Tuning a nanobody against a DUF559 protein

The target, a DUF559 domain-containing protein: MPVYIPSRYLGSLNIESKAKVPTKTQSDIKKAHAKLQARIQRNLIGLPPYEQEYLFHPSRKWRMDYAWPDSKLALEVHGGHHTKGRHTRGLGFANDREKMNEAQLLGWIVIEVTTDNIPQMRGWIEHALDIRNGDQ

The starting binder, a nanobody: QVQLVESGGGLVQPGGSLRLSCAASRSINSFSSVGWYRQAPGKERESVASHKYGESIKYADSVKGRFTISRDNAKNTVYLQMNSLKPEDTAVYYCTTKRWRSKGLSWGQGTQVTVSS

Structure prediction before any mutation:
């Protein structure tokens, strides 16, 4: 039977280091997030103005990482793709599916990227913009 | 296909002003550029003003300081403010847009501007 490891066991692992690991981990996560955002934004240079953390839904507090509301186009960035965790299981995964379905039903095109496919991001966004301009 | 409809042309005296409007059937935020061309009798079409996202607005030398391109994204409208008009500005004026991946321009049907005493 798989055994859930209580948070007490995680605490015992930290005893060996004697250092407050969470402080350094938080700093590392913050730096990685900033680097990812900078990489994304470099790939958006020359596109129409975007909004960040955009509330797209009339009654739910869901936010798109990046949005072009006049075109109903959004970009979602998934920085944790390489780690298996809440992205593949649990309520966070189900909520994300709900968010994407509701966005589509509201007429949004949502482009989703991980760090592995950022190089393709620009072409997908340009294609979506041309769809809004009547390209088939 | 995007539809572009120009308006605001007409007859004006030298030194006068006109504001051209171009209503687009799609959001102008979705195009890579918007612009204005003109064609005078017996001459080829020439670019008057253009604005590509991420770049400075470009004007023909003959209109710099007199013409201003602008856009109102909420109204899906592109404008050309034309001040200090000269007889040499007499032409049919065309609104243009460019897509991101496709080559070439989309064109309106044009509006006549005539500058004469």
């Amino acid at each position: 039977m798989p055994v859930y490891i209580p948070s007490r066991y995680l605490g015992s692992l930290n005893i060996e280091s004697k250092a407050k690991v969470p402080t350094k981990t938080q700093s590392d996560i913050k730096k990685a997030h900033a680097k990812l955002q900078a990489r994304i934004q470099r790939n958006l240079i020359g596109l129409p103005p975007y909004e960040q953390e955009y509330l797209f839904h009339p009654s739910r507090k869901w936010r798109m990482d990046y949005a072009w509301p006049d075109s109903k186009l959004a970009l979602e960035v998934h920085g944790g793709h390489h780690t298996k965790g809440r992205h593949t299981r649990g309520l966070g995964f189900a909520n994300d599916r709900e968010k994407m379905n509701e966005a589509q039903l509201l007429g949004w095109i949502v482009i989703e990227v991980t760090t592995d496919n950022i190089p393709q991001m620009r072409g997908w966004i340009e294609h979506a913009l041309d769809i809004r301009n009547g390209d088939q | 296909q995007v539809q572009l409809v120009e308006s605001g042309g007409g007859l004006v005296q030298p030194g006068g002003s006109l504001r051209l409007s171009c209503a687009a059937s799609r959001s102008i935020n979705s195009f890579s550029s918007v612009g204005w061309y003109r064609q005078a009798p017996g001459k080829e079409r020439e670019s008057v003003a253009s604005h590509k996202y991420g770049e400075s607005i470009k004007y023909a030398d003959s209109v710099k300081g007199r013409f201003t391109i602008s856009r109102d994204n909420a109204k899906n409208t592109v404008y050309l403010q034309m001040n200090s008009l000269k007889p040499e500005d007499t032409a049919v004026y065309y609104c243009t847009t460019k897509r991101w991946r496709s080559k070439g321009l989309s064109w309106g049907q044009g509006t006549q501007v005539t500058v004469s005493s």

The site combines helical target residues (Asp70, Ser71 and much of Arg122 to Asn133) with loops at Gly46 to Pro49 and Gly134 to Gln136. Numbering runs sequentially along each chain, without an antibody scheme. Every structure and outcome here is computed, and none is measured in an assay.

We begin with serine 102 to alanine, in the binder's CDR3 loop. The serine has no steady target contact. Is the predicted effect on affinity enhancing, neutral or detrimental? Strongly detrimental. The variant has no reliable pose, which the serine's contacts don't explain. The start remains the working design, the best so far.

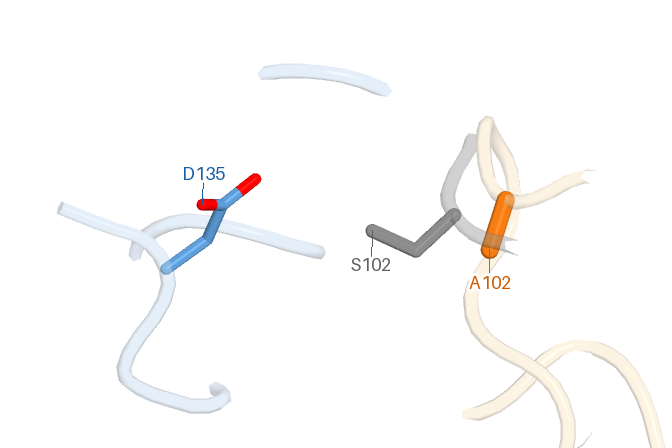
Serine 102 to alanine near target Asp135, with the old side chain gray, the new one orange and the target blue. Here and below, any dashes link polar atoms that lie close in one sampled model; some don't hold up in repeat predictions, and the text doesn't count them.

Next, serine 30 to valine in CDR1 comes with arginine 99 to glutamine in CDR3. Ser30 hydrogen-bonds to target Ser71 and, through its backbone, Asn133. Arg99 bonds to Asn133's backbone and forms a salt bridge with Asp135. Does the variant hold on more tightly? Seemingly not; its predicted grip loosens sharply. No convincing pose emerges, and neither mutation can be blamed individually.

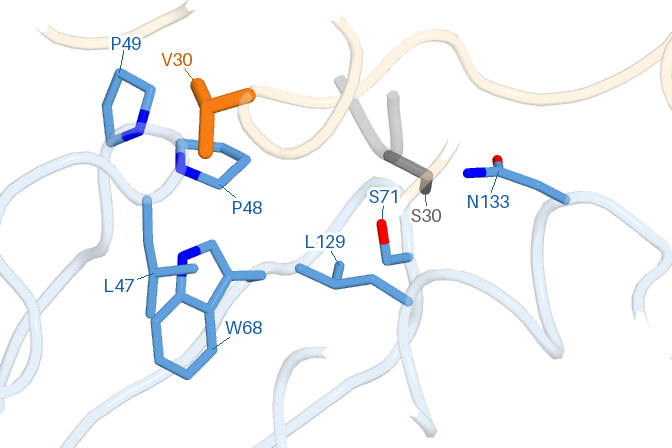
Serine 30 to valine, overlaid on the earlier pose near target Ser71 and Asn133.

Arginine 99 to glycine, alone, removes the side chain that bonds to target Asn133 and Asp135. What's it likely to do to binding? The prediction is that it enhances it. Gly99 only grazes the target, but the binder's Ser102 now hydrogen-bonds to Asp135, Arg101 rests against Asp130, and Arg26 bonds to Arg132's backbone. Removing bulk may let the loops settle closer. Gly99 joins the working design.

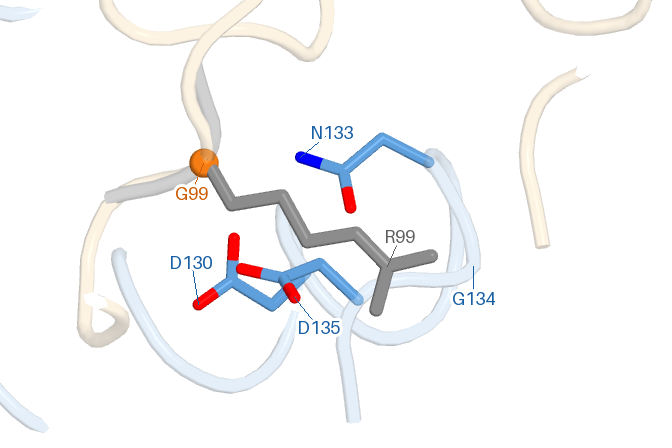
Arginine 99 to glycine beside target Asp130, Asn133 and Asp135.

Arginine 101 to glutamine replaces a CDR3 residue that lies against target His127 and Asp130, bonding to the latter through its backbone. Could this cost some grip? Yes, the predicted grip loosens. Gln101 keeps that bond and adds hydrogen bonds to Glu126 and Gly123's backbone, but both it and the binder's Trp100 lose their packing on Asp130. This acidic patch probably prefers a positive charge.

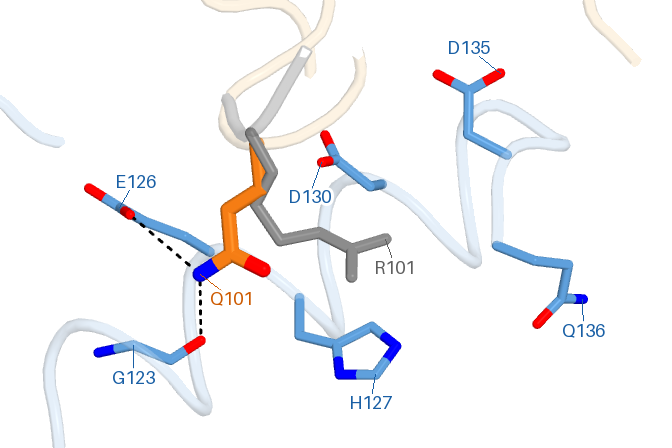
Arginine 101 to glutamine near target Gly123, Glu126, His127 and Asp130.

In CDR2, tyrosine 53 to aspartate replaces a ring lying across target Leu47, Pro48 and Pro49. What is the consequence? Reduced binding, as modelled. Asp53 reaches only Pro48, and a short, charged group is presumably poor cover for a nonpolar surface.

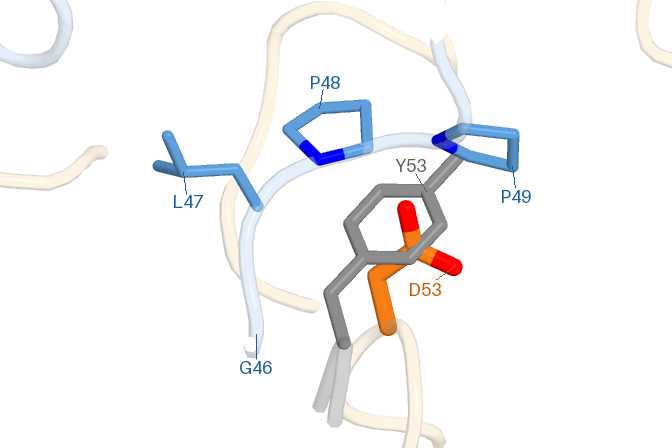
Tyrosine 53 to aspartate beside target Leu47, Pro48 and Pro49.

Serine 30 to arginine alters a residue whose steady contact is now just its backbone bond to target Asn133. If the binder carried it, would binding get stronger? No, it is predicted to weaken greatly. The variant finds no dependable pose, perhaps because arginine is too large for this spot.

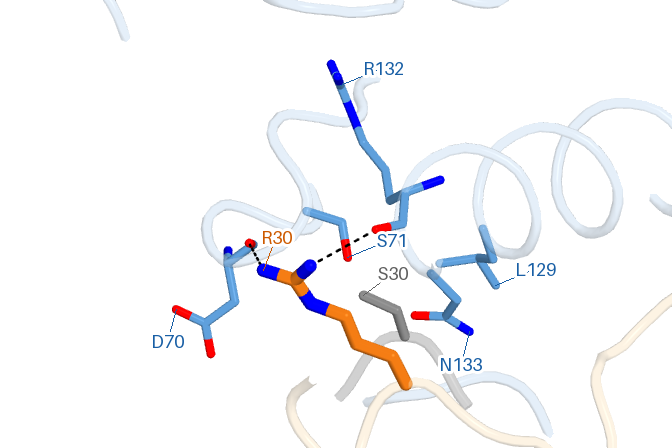
Serine 30 to arginine near target Ser71, Arg132 and Asn133.

Glycine 54 to asparagine changes a CDR2 residue that only brushes target Gly46. How should we classify its predicted effect? As heavily detrimental. Asn54 is just as peripheral, but the binder's Trp100 and Arg101 stop packing against Asp130, while Ser102 gains a backbone bond to it. The loop may need glycine's flexibility, though local contacts offer no explanation.

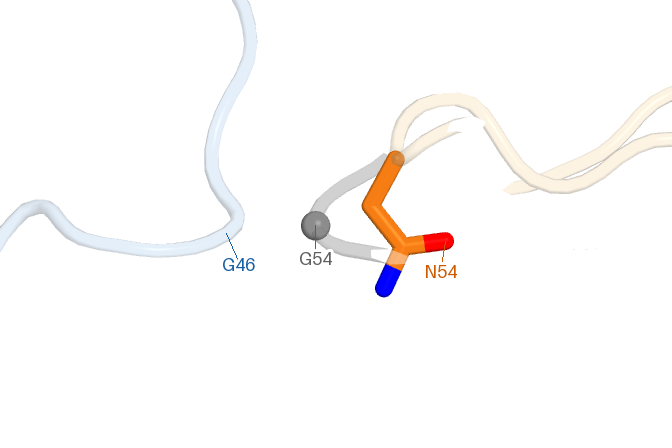
Glycine 54 to asparagine beside target Gly46.

Glycine 99 to methionine puts a side chain where the binder skims target Asp130, Asn133 and Asp135. Does this variant hold tighter? Seemingly not; the computed grip is far looser. Met99 presses against all of those and Gly134, but the binder's Trp100 and Arg101 lose their packing on Asp130. As with arginine here, bulk seems to get in the neighbors' way.

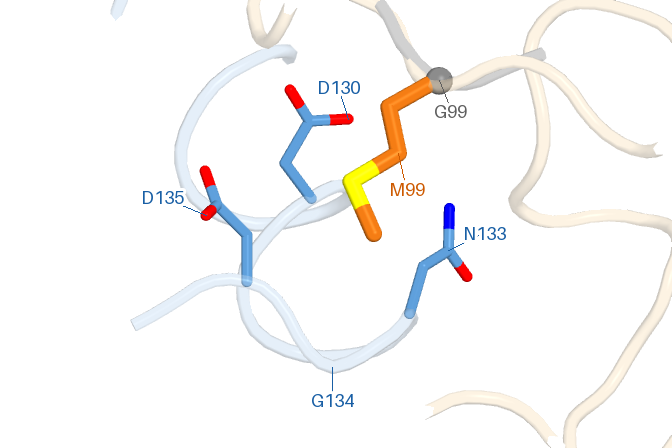
Glycine 99 to methionine against target Asp130 and Asn133 to Asp135.

Arginine 26 to tyrosine swaps a CDR1 residue that bonds to target Arg132's backbone and leans on Asn133. What's the likely effect on binding? Next to nothing, in the prediction. Tyr26 lies along Arg132, Asn133 and Gly134, so broader packing may offset the lost hydrogen bond. The working design keeps arginine.

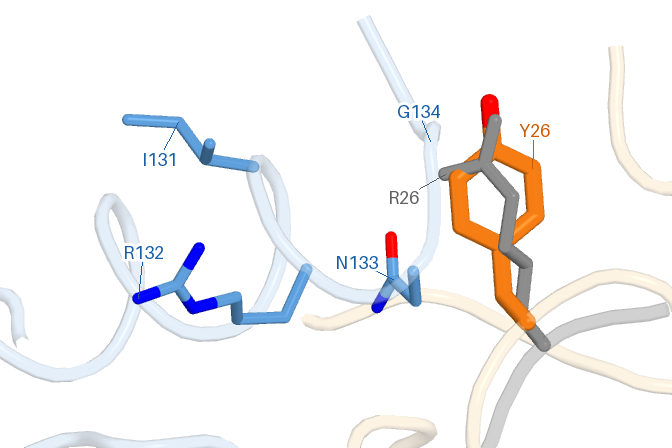
Arginine 26 to tyrosine beside target Arg132, Asn133 and Gly134.

The next step pairs serine 30 to glycine with tyrosine 53 to glycine. The serine's backbone bonds to target Asn133, and the tyrosine covers Leu47 to Pro49. Could the pair cost some grip? Yes, the modelled grip loosens. Gly30 keeps its bond, but Gly53 hardly meets the target. The binder's Gly54 gains a backbone bond to Gly46 and Glu55 meets Pro49, while Arg101 loses packing on Asp130. The missing ring is a plausible cause, though this step doesn't isolate it.

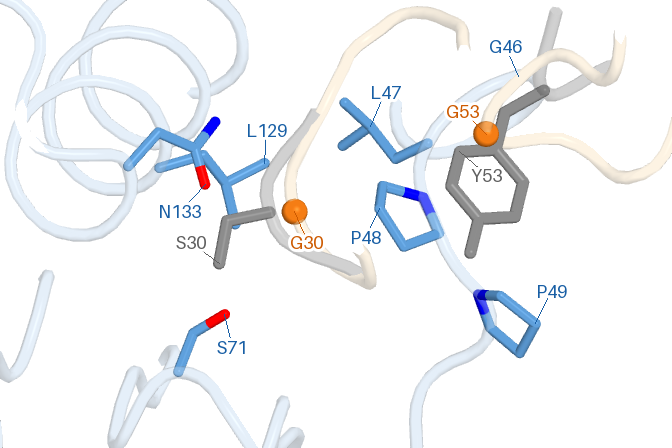
Serine 30 and tyrosine 53 to glycine, near target Asn133 and Gly46 to Pro49.

Tyrosine 53 to methionine offers target Leu47, Pro48 and Pro49 a flexible, nonpolar chain in place of the ring. What follows? Reduced predicted binding. Met53 contacts only Pro48; the binder's Asn29 loses its hydrogen bond to Asp70, while Ser30 gains one to Asn133. Being nonpolar seems insufficient, as prolines often pack best against a flat aromatic face.

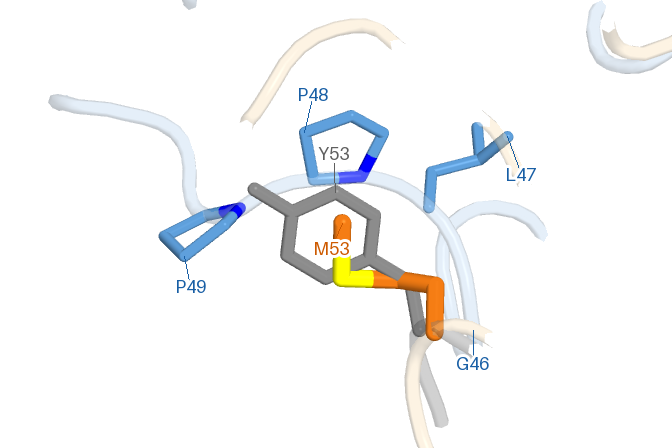
Tyrosine 53 to methionine beside target Leu47, Pro48 and Pro49.

In CDR1, serine 27 to methionine arrives with serine 30 to threonine. Ser27 scarcely reaches target Asp70, and Ser30 has its backbone bond to Asn133. Would binding get stronger? Yes, it is predicted to. Met27 rests on Asp70, and Thr30 keeps the bond while nestling against Arg132 and Asn133. Either or both may improve the fit, and both enter the working design.

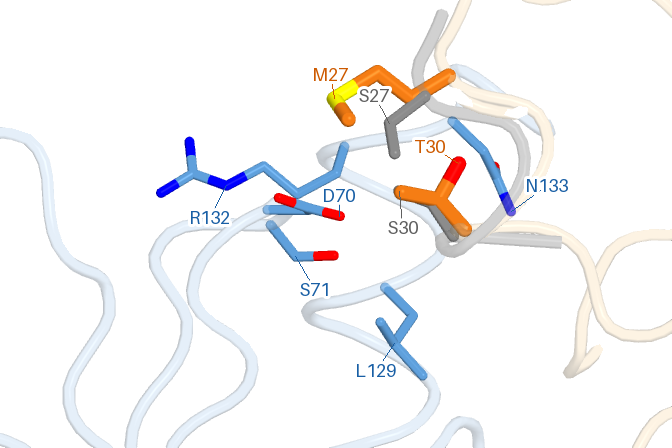
Serine 27 to methionine and serine 30 to threonine, near target Asp70, Arg132 and Asn133.

Now phenylalanine 31 to isoleucine, in CDR1, accompanies arginine 101 to lysine. Phe31 sits against target Asn133. Arg101 lies along Glu126, His127 and Asp130, and now has a salt bridge to Asp130 besides its backbone bond. Is the predicted effect enhancing, neutral or detrimental? Severely detrimental, with no trustworthy pose. Keeping the positive charge doesn't save the pair, but either mutation could be responsible.

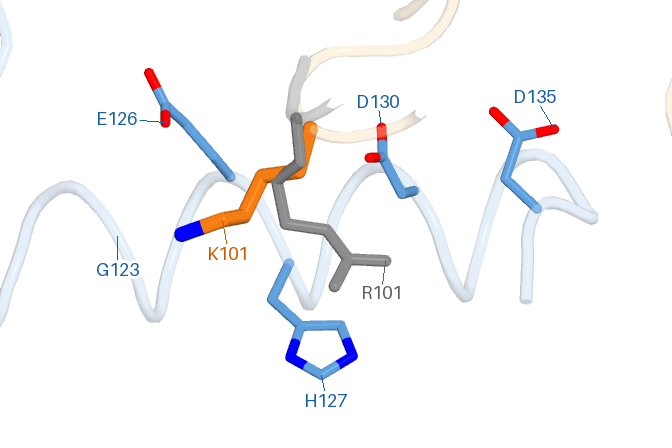
Arginine 101 to lysine near target Glu126, His127 and Asp130.

Threonine 30 to isoleucine changes the residue tucked against target Arg132 and Asn133. Does the variant hold more tightly? Seemingly not; its predicted grip falls steeply, and its pose is uncertain. Isoleucine branches like threonine but is larger and lacks the hydroxyl, suggesting this spot wants something small and polar.

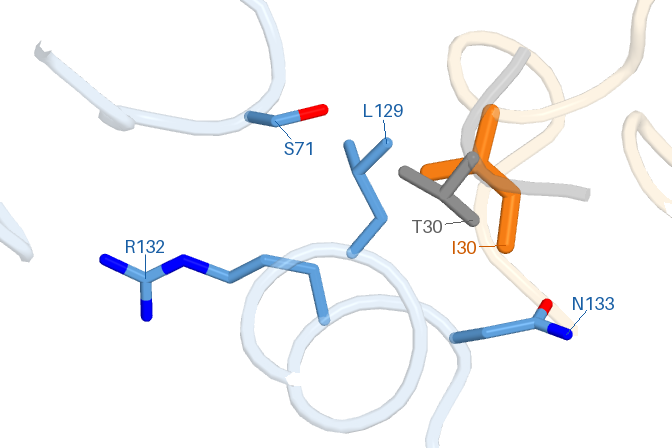
Threonine 30 to isoleucine near target Ser71, Arg132 and Asn133.

Arginine 26 to glutamate reverses the charge of the residue touching target Asn133 and bonding to Arg132's backbone. What's that likely to do? Diminish predicted binding, by a lot. Glu26 still touches Asn133 but loses the bond, and the binder's Tyr53 and Arg101 lose packing on Pro49 and Asp130, respectively. Since neutral tyrosine is tolerated, the negative charge may be the trouble, facing backbone oxygens on an acidic site.

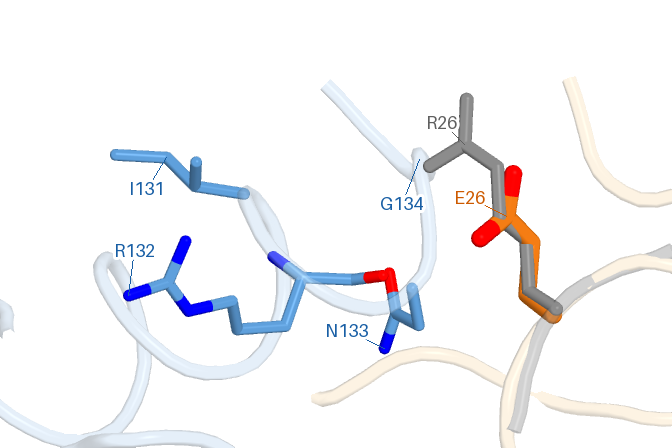
Arginine 26 to glutamate beside target Arg132 and Asn133.

Arginine 101 to threonine shortens the side chain spanning target Glu126, His127 and Asp130. Could it cost some grip? Yes, a great deal, as modelled. Thr101 touches Glu126 and hydrogen-bonds to Asp130 by both side chain and backbone, but the salt bridge and His127 contact are gone. Neutral hydrogen bonds appear to be a poor substitute.

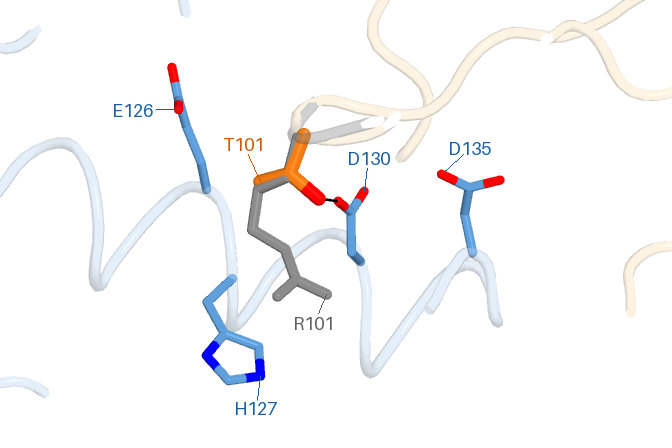
Arginine 101 to threonine near target Glu126, His127 and Asp130.

Serine 56 to glycine alters a CDR2 residue with no lasting target contact. What is the consequence? Enhanced binding, by prediction. Gly56 makes no steady contact either, so contacts don't explain the gain; it may ease the loop's turn. The working design adopts it.

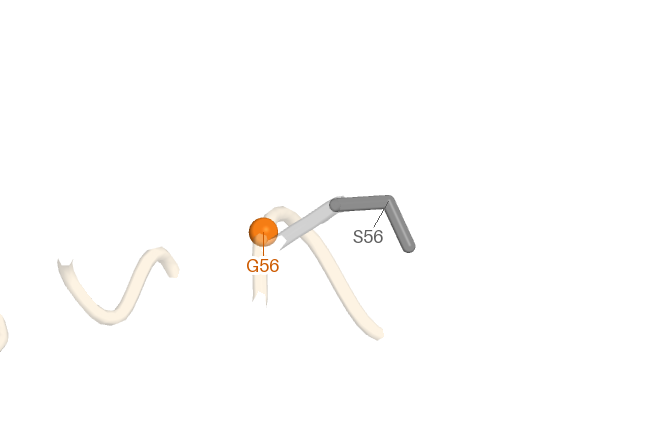
Serine 56 to glycine, with no target residue close enough to draw.

Arginine 101 to serine trims the residue that lies on target Glu126 and His127 and pairs its charge with Asp130. Would binding get stronger? No, it is expected to weaken drastically. Ser101 hydrogen-bonds to Asp130 but loses the packing and salt bridge, and the binder's Thr30 slips off Arg132. Again, length and charge both seem to matter.

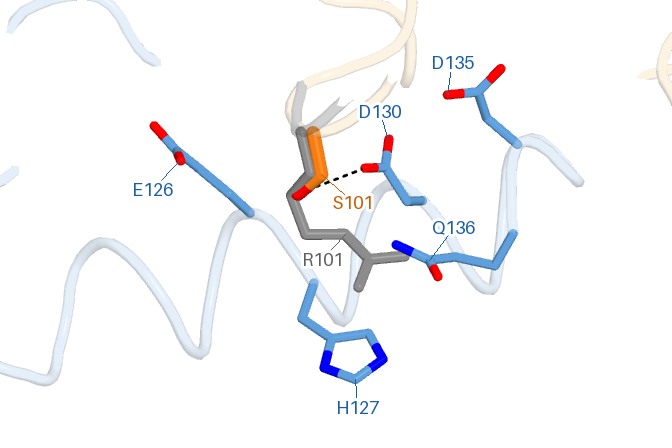
Arginine 101 to serine near target Glu126, His127 and Asp130.

The best design carries Met27, Thr30, Gly56 and Gly99. It has a confidently modelled interface and is predicted to bind far better than the start.

Its sequence: QVQLVESGGGLVQPGGSLRLSCAASRMINTFSSVGWYRQAPGKERESVASHKYGEGIKYADSVKGRFTISRDNAKNTVYLQMNSLKPEDTAVYYCTTKGWRSKGLSWGQGTQVTVSS

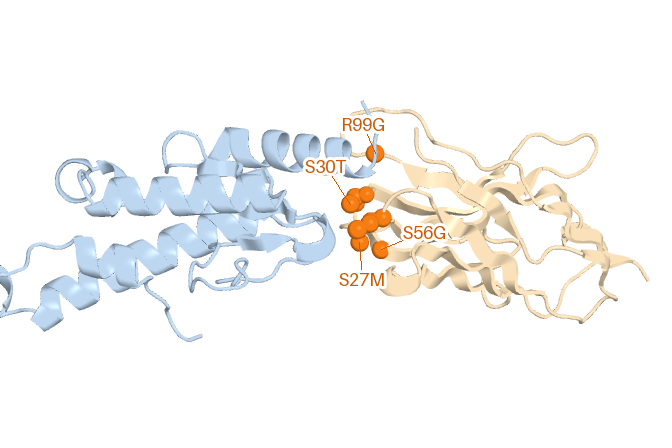
The whole final complex, with the target pale blue, the binder pale orange and changed side chains as orange spheres.

So what does this target want? The predictions favor a CDR3 with glycine at 99, a long, positive arginine at 101 for the target's acidic helix, and serine at 102, which bonds to target Asp135. The binder's Trp100, never mutated, spans the target's Gly46 to Pro48 loop and that helix. In CDR2, they favor tyrosine's ring at 53 over the target's prolines, with glycines at 54 and 56.

In CDR1, they favor arginine or tyrosine at 26, and methionine at 27 together with a small, polar threonine at 30. The binder's Asn29 and Phe31, neither tested alone, hold target Asp70 and Asn133, respectively. The predictions argue against bulk at 30 or 99, negative charge at 26, losing the ring at 53 or the charge at 101, and assuming that a residue with little target contact is free to change.